# Side-chain replacements in a nanobody against RNA polymerase subunit alpha

The target is DNA-directed RNA polymerase subunit alpha from Blastopirellula, possibly a single domain of it. The binder is a nanobody (VHH).

Target sequence: MTRIPLNAAAQESESLMSKLEMSTAEIGLTVRTTNCLEERGIFTVRDLLNCTRADLLSISNFGEKTLEEVYASLESIGFYRKARQAMAV

Starting nanobody: QVQLQESGGGLVQAGGSLRLSCAASGSTSLIRYMGWYRQAPGKEREFVAAISSAGITFYRDSVKGRFTISRDNAKNTVYLQMNSLKPEDTAVYYCAAHVYVAGRYESYWGQGTQVTVSS

Co-folded model of the target and the binder:
């Protein structure tokens, strides 16, 4: 029988790890959203994932629509919010 | 807490060069980024350049190729080398340090140093 699940999980983990260092400017965000993030010193995917929803909403000119843009971009590269991922299982 | 001390601002002719320095003290081991922001009169403060604790750099597009951020870890100091300066680079330049711990972030700011580029 195959042992692919362990290798596949490891490859997926390594692929996601490499994406953590991607710039927020490289994940399909609007220029406006990228500027908001840069003004708060949020430069990479890792930085975004370390921010709570409340942290992001505290950014000037950063509301619910901008937050949904950020989450959609993260999901497009493989990072899902915990509640959405739990529902998918 | 992080304290930042800036230096190196001044008046320079267009095409000239200037080097800014920012020394960090206090709880420096938690700093994830140090960087530079600038604010011209009547405009919002804008990002210029940042360097991570791992040495990864980020630049505003309009300064790429002209400005270089670097770090001296032994001194907890970052530098901004500004070459080929233009009048539109005229602004107050602020040093910043960003700390990210478990979903909390805090930013610390210097008092600013004036850079004036004359035509």

The target site includes a loop running from Gly41 through Ile42 and Phe43 to Thr44. Around it lie the helical residues Glu38, Glu39, Arg40, Asp47, Asp55 and Ser58, and the loop residues Cys51 and Ile59. Numbering is sequential along each chain and follows no antibody scheme.

All structures and binding effects here are computed predictions, not measurements. Each mutant is built on the running best, initially the starting nanobody.

## 1. Y33E

Binder Tyr33, in CDR1, rests against target Phe43 and Asp47 and hydrogen-bonds to the latter. Versus the running best, Y33E is predicted to be a far weaker binder.

The mutant cannot be placed reliably on the target. Glutamate removes an aromatic contact and probably brings a repelling charge to target Asp47.

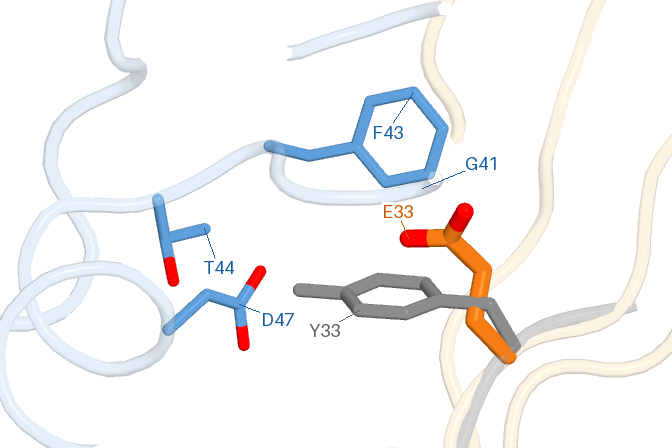
Y33E overlaid on the earlier pose, with the old side chain gray, the new one orange, and target Gly41, Phe43, Thr44 and Asp47 blue. In every panel, a dashed line is a polar contact in that particular model; the text goes by what most predictions agree on, which may be fewer bonds.

## 2. H98Y and R104S

In the binder's CDR3, His98 lies against target Gly41, and Arg104 grazes target Asp55. When H98Y and R104S are introduced, predicted binding is greatly weakened.

No dependable binding geometry emerges. Tyrosine may crowd the target loop, or losing arginine may cost attraction to an acidic surface; the two effects cannot be separated.

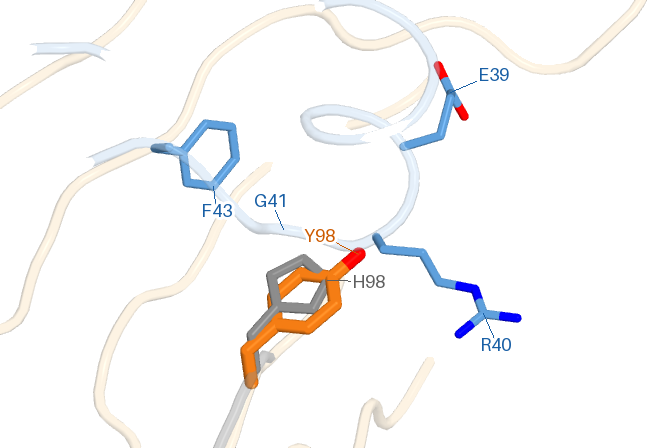
H98Y overlaid on the earlier pose, beside target Glu39, Arg40, Gly41 and Phe43.

## 3. Y105F

Binder Tyr105, in CDR3, contacts target Arg40. The predicted consequence of Y105F is strengthened binding, and this mutant becomes the running best.

Phenylalanine keeps that contact and adds target Ile42, Cys51 and Asp55. Binder His98 also reaches target Arg40, and binder Trp109 meets target Glu39. Without a hydroxyl to desolvate or accommodate, the ring probably settles more easily into this partly hydrophobic patch.

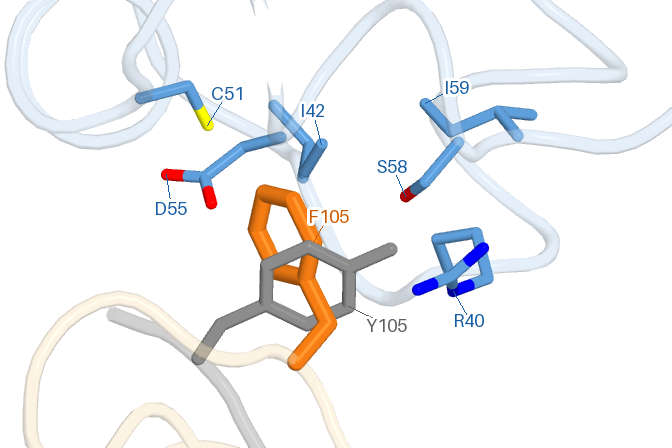
Y105F among target Arg40, Ile42, Cys51, Asp55, Ser58 and Ile59.

## 4. F58Y and H98F

Binder Phe58, in CDR2, covers target Phe43 and Thr44, while binder His98 touches target Arg40 and Gly41. The F58Y and H98F mutant is classed as affinity-reducing in the prediction.

Both new rings keep the same partners, but binder Trp109 loses target Glu39. A subtle change in fit may be responsible, though neither replacement can be singled out.

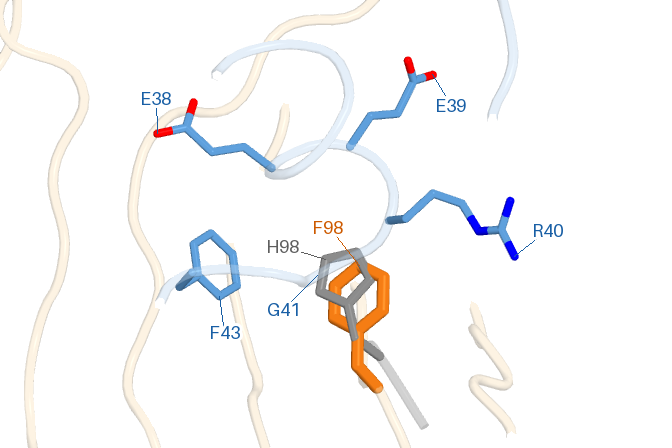
H98F beside target Glu38, Glu39, Arg40, Gly41 and Phe43.

## 5. R32K and Y33K

Two changes are made to the binder's CDR1: R32K and Y33K. The arginine forms a salt bridge with target Asp47; the tyrosine hydrogen-bonds to that aspartate and touches target Gly41 and Phe43. The computed outcome is an improvement in binding, and both replacements are carried forward.

Binder Lys32 has no lasting contact. Lys33 takes over the salt bridge, lies along target Phe43 and hydrogen-bonds to the Gly41 backbone. Binder Ser107 and the Phe105 backbone gain hydrogen bonds to target Arg40. Lysine plausibly suits position 33 because its hydrocarbon stem can cover a ring while its charged tip reaches polar partners.

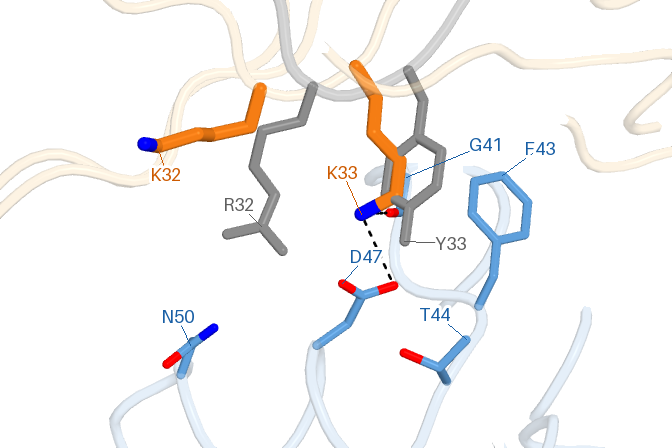
Y33K and R32K near target Gly41, Phe43, Thr44, Asp47 and Asn50.

## 6. Y100W and S107E

In CDR3, binder Tyr100 skims target Arg40, Gly41 and Ile42, and binder Ser107 hydrogen-bonds to target Arg40. Binding is evaluated for Y100W with S107E, which is predicted to hurt it severely.

The modelled complex is too uncertain to interpret. Glutamate might seem a natural partner for arginine, but both replacements add bulk where room may be limited.

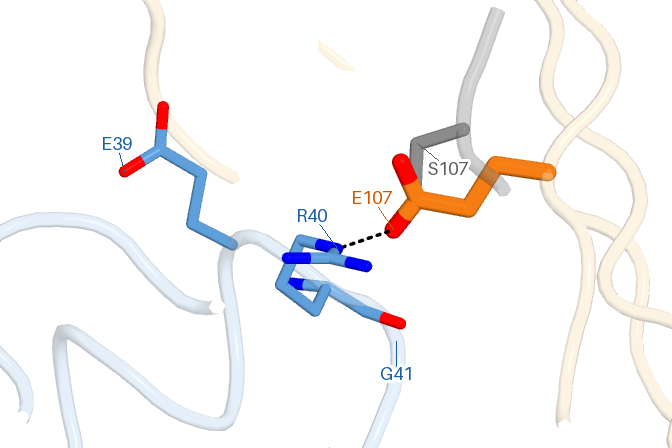
S107E beside target Glu39, Arg40 and Gly41.

## 7. K33Y and S53T

Binder Lys33 engages target Gly41, Phe43 and Asp47, whereas Ser53, in CDR2, has no consistent partner. Versus the running best, the K33Y and S53T mutant is expected to bind far more weakly.

Its placement is unresolved. Earlier designs with Tyr33 had binder Arg32 to pair with target Asp47. This one has Lys32, so it may lack the salt bridge altogether, although S53T could also contribute.

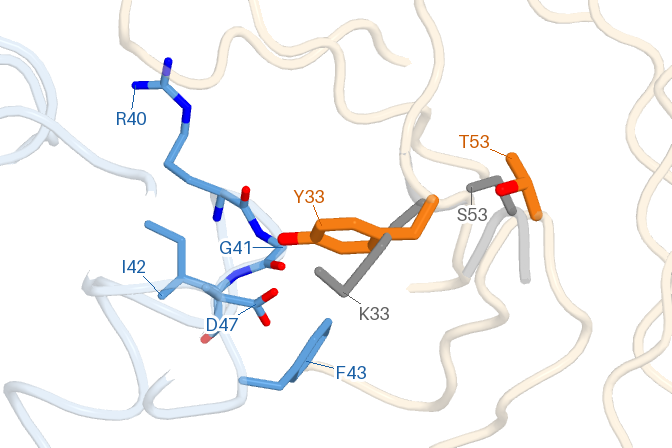
K33Y and S53T overlaid on the earlier pose, with target Gly41, Phe43 and Asp47.

## 8. S107W

Binder Ser107 offers its small hydroxyl to target Arg40. When S107W is introduced into the running best, modelled binding is sharply weakened.

No trustworthy arrangement is found. This lone replacement shows that position 107 is sensitive, probably because the indole both removes the hydrogen-bond acceptor and crowds the arginine.

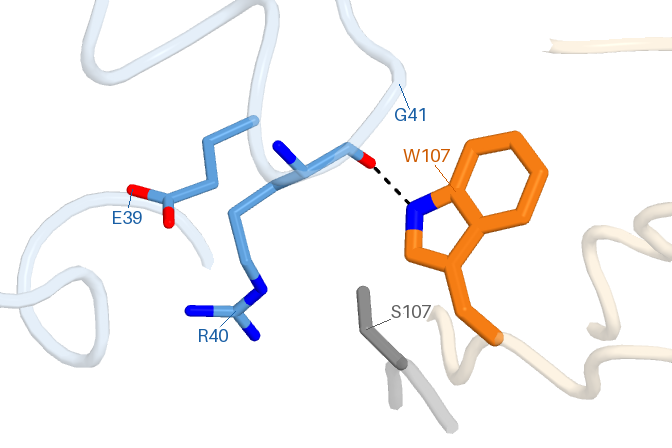
S107W beside target Glu39, Arg40 and Gly41.

## 9. K32R and A102P

Neither binder Lys32, in CDR1, nor Ala102, in CDR3, touches the target consistently. The computed consequence of K32R with A102P is strengthened binding, making this the running best.

Neither new residue holds a contact, so their contacts do not explain the gain. Proline might stiffen CDR3 in a useful shape, but its effect is not isolated from the restored arginine's.

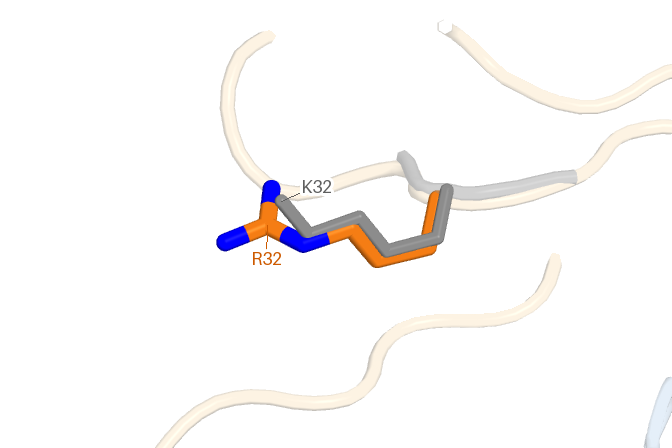
K32R, with no target residue near enough to be drawn.

## 10. A50F and E106W

Binder Ala50, in CDR2, sits against target Phe43, and Glu106, in CDR3, brushes target Arg40. The A50F and E106W mutant is predicted to be strongly affinity-reducing.

The binder finds no convincing position. Phenylalanine may occupy space that target Phe43 needs, though exchanging an acid for a bulky ring near target Arg40 could also be costly.

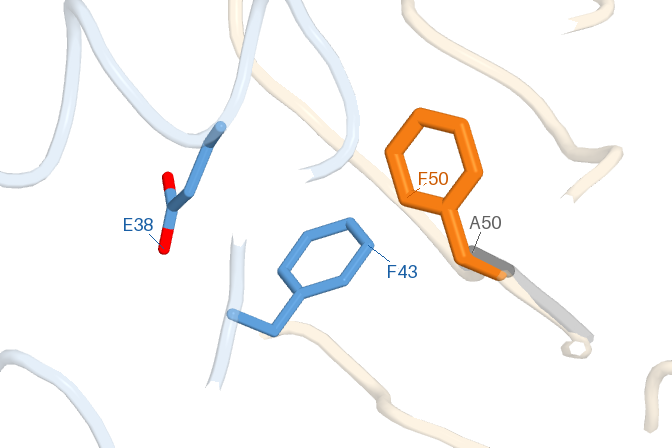
A50F overlaid on the earlier pose, with target Glu38 and Phe43.

## 11. F58Y and H98F

F58Y and H98F are made again, on the present running best. Binder Phe58 still covers target Phe43 and Thr44; binder His98 touches target Arg40 and Gly41 and now hydrogen-bonds to the arginine's backbone. The predicted outcome is essentially no change in binding, and the pair is not kept.

Binder Tyr58 retains both partners. Phe98 gives up the hydrogen bond but adds contact with target Glu39, while binder Ser107 loses its bond to target Arg40. Extra packing may offset the lost bonds. The contrast with mutant 4 suggests that the cost of a replacement depends on the surrounding sequence.

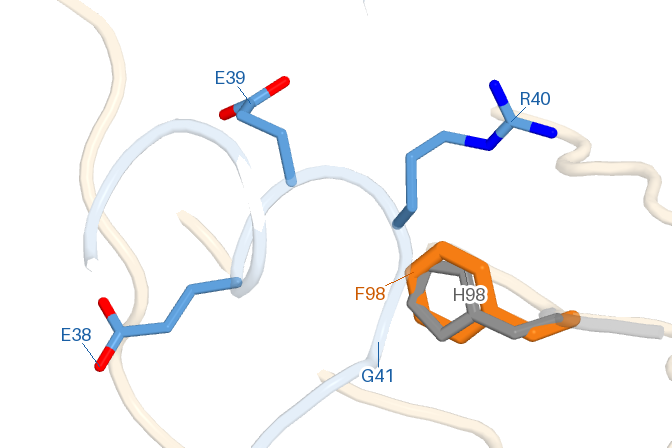
H98F beside target Glu38, Glu39, Arg40 and Gly41.

## 12. K33H

Binder Lys33 pairs with target Asp47, lies on Phe43 and bonds to the Gly41 backbone. Binding is evaluated for K33H, which hurts it badly in the prediction.

Histidine touches target Phe43 and hydrogen-bonds to Asp47, but misses Gly41. Binder Arg32 resumes the salt bridge, coming close to the like charge of target Arg46. Binder Tyr37 gains target Glu39, but binder Phe105 and Ser107 lose their bonds to target Arg40, and the phenylalanine leaves target Ile59. Shorter and mostly neutral, histidine probably cannot do both of lysine's polar jobs.

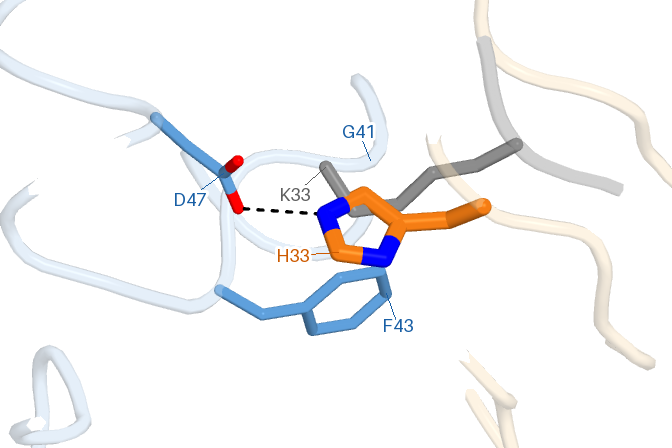
K33H with target Gly41, Phe43 and Asp47.

## 13. K33H and F58Y

Binder Lys33 links target Gly41, Phe43 and Asp47, and binder Phe58 covers target Phe43 and Thr44. Versus the running best, the K33H and F58Y mutant is predicted to be much the weaker binder.

Tyrosine preserves the contacts at 58, while histidine again lacks lysine's salt bridge and backbone bond. Given mutant 12, K33H is the likely cause.

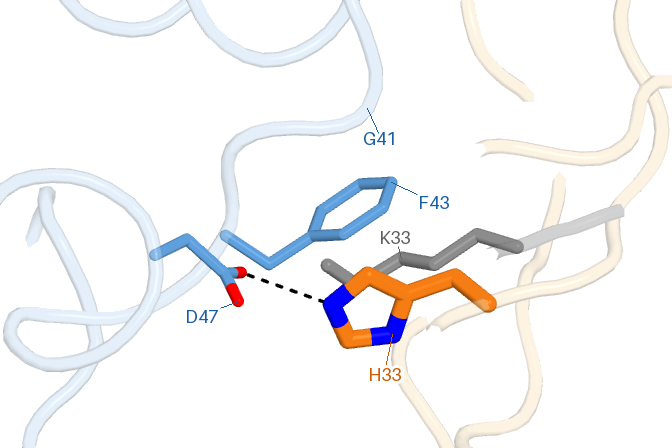
K33H in the double mutant, with target Gly41, Phe43 and Asp47.

## 14. E106Y and S107Y

Binder Glu106 lies at the fringe of target Arg40, to which binder Ser107 hydrogen-bonds. When E106Y and S107Y are introduced, computed binding falls steeply.

The new contacts cannot be assigned with confidence. Adjacent aromatic rings probably overfill this edge of the interface, consistent with S107W.

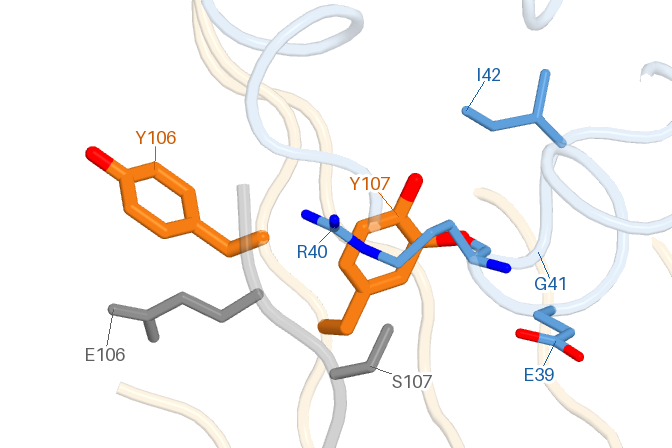
S107Y and E106Y near target Glu39, Arg40, Gly41 and Ile42.

## 15. Y100L and S107M

Binder Tyr100 now rests on target Arg40 and Gly41 and hydrogen-bonds to the backbone of both; binder Ser107 also bonds to that arginine. The expected consequence of Y100L with S107M is greatly weakened binding.

No well-defined complex results. Both replacements remove a hydroxyl, which likely dismantles the hydrogen bonding around target Arg40.

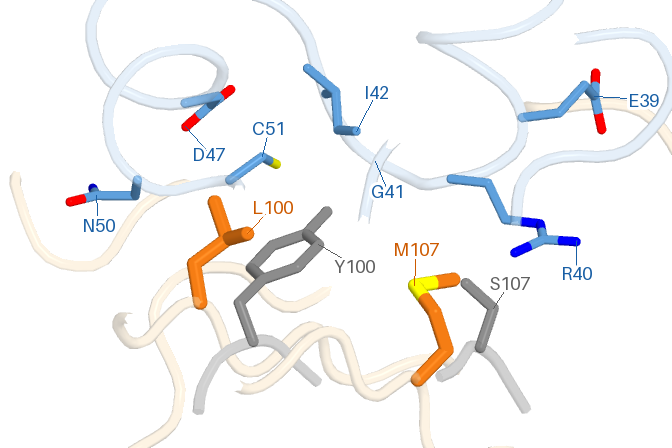
Y100L and S107M with target Glu39, Arg40, Gly41, Ile42 and Asp47.

## 16. I56Y and F105N

Binder Ile56, in CDR2, has no regular contact. Binder Phe105 nestles among target Arg40, Ile42, Cys51, Asp55 and Ile59, its backbone bonding to the arginine. The I56Y and F105N mutant is computed to be strongly affinity-reducing.

Its docking is uncertain. Small, polar asparagine probably cannot fill the hydrophobic patch, although an effect of I56Y is not excluded.

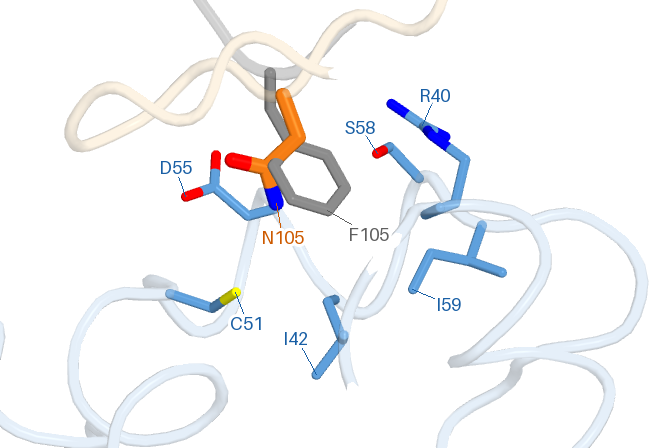
F105N overlaid on the earlier pose, among target Arg40, Ile42, Cys51, Asp55 and Ile59.

## 17. F58Y

A single change is made to the binder: F58Y, at the ring covering target Phe43 and Thr44. The modelled outcome is no appreciable change in binding, so phenylalanine stays.

Tyrosine touches the same residues. The ring apparently supplies the contact, and the hydroxyl adds little.

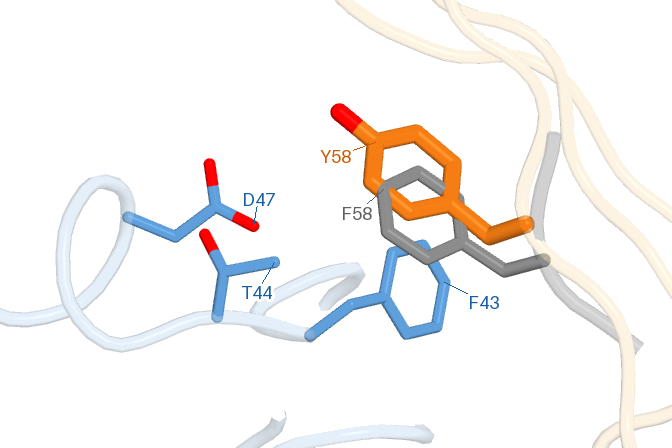
F58Y with target Phe43, Thr44 and Asp47.

## 18. F105T

Binder Phe105 occupies the patch between target Arg40, Ile42, Cys51, Asp55 and Ile59. Binding is evaluated for F105T, which is predicted to hurt it greatly.

Threonine makes only glancing contacts, and the nanobody shifts. Binder Tyr100 reaches target Arg46 and Asp47, but binder Lys33 loses its bond to target Gly41. In the binder's framework, Tyr37 loses its packing against target Glu38, and Arg45 its salt bridge to target Glu39. The phenyl ring therefore seems to anchor the whole orientation.

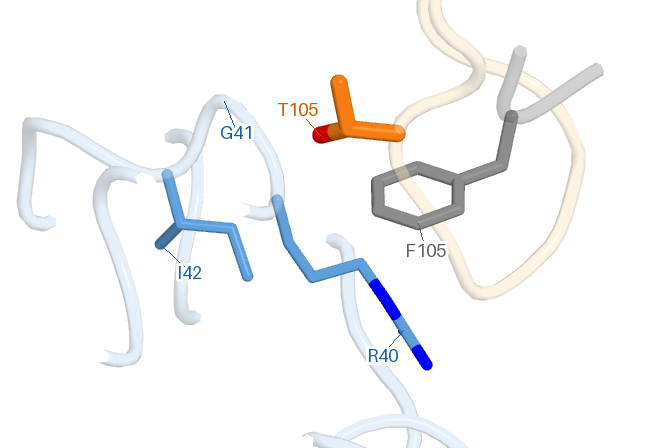
F105T with the old binder overlaid on the new pose, beside target Arg40, Gly41 and Ile42.

## 19. Y100Q

Binder Tyr100 lies against target Arg40 and Gly41 and bonds to their backbone. Versus the running best, Y100Q is predicted to be the weaker binder.

Glutamine only brushes target Asp47, Asn50 and Cys51. It can form hydrogen bonds, but probably lacks the reach and rigidity with which tyrosine presents its hydroxyl.

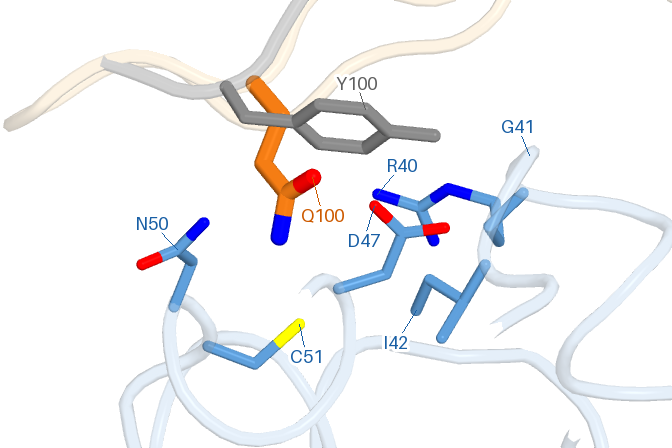
Y100Q with target Arg40, Gly41, Ile42, Asp47, Asn50 and Cys51.

## The overall best and what this target wants

The overall best is mutant 9, which carries Y33K, A102P and Y105F, with position 32 back at arginine. It is predicted to bind far better than the starting nanobody, and confidence in its modelled interface is moderate.

Final nanobody: QVQLQESGGGLVQAGGSLRLSCAASGSTSLIRKMGWYRQAPGKEREFVAAISSAGITFYRDSVKGRFTISRDNAKNTVYLQMNSLKPEDTAVYYCAAHVYVPGRFESYWGQGTQVTVSS

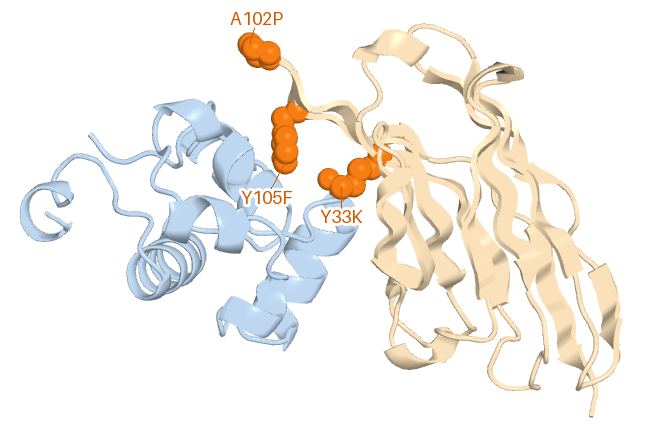
The final complex, with the target pale blue, the binder pale orange and side chains that differ from the start as orange spheres.

The predictions favor lysine at binder position 33, joining target Asp47 to the Gly41 backbone, and phenylalanine at binder position 105, filling the patch around target Ile42, Cys51 and Ile59. They also favor hydrogen bonds to target Arg40 and Gly41, supplied between them by binder His98, Tyr100 and a small Ser107. Binder Arg32 and Pro102 are favored as a pair, without steady contacts.

Target Phe43 is enclosed by binder Phe47, a small Ala50 and a ring at 58, where phenylalanine and tyrosine serve about equally. The binder's framework completes the interface, with Tyr37 at target Glu38, and Arg45 and Trp109 at target Glu39.

On the binder, the predictions disfavor glutamate or histidine at 33, small polar residues at 105, glutamine at 100 and bulk at 107. A large residue at 50 or 106, or tyrosine at 98, also looks risky, though that evidence comes only from paired replacements.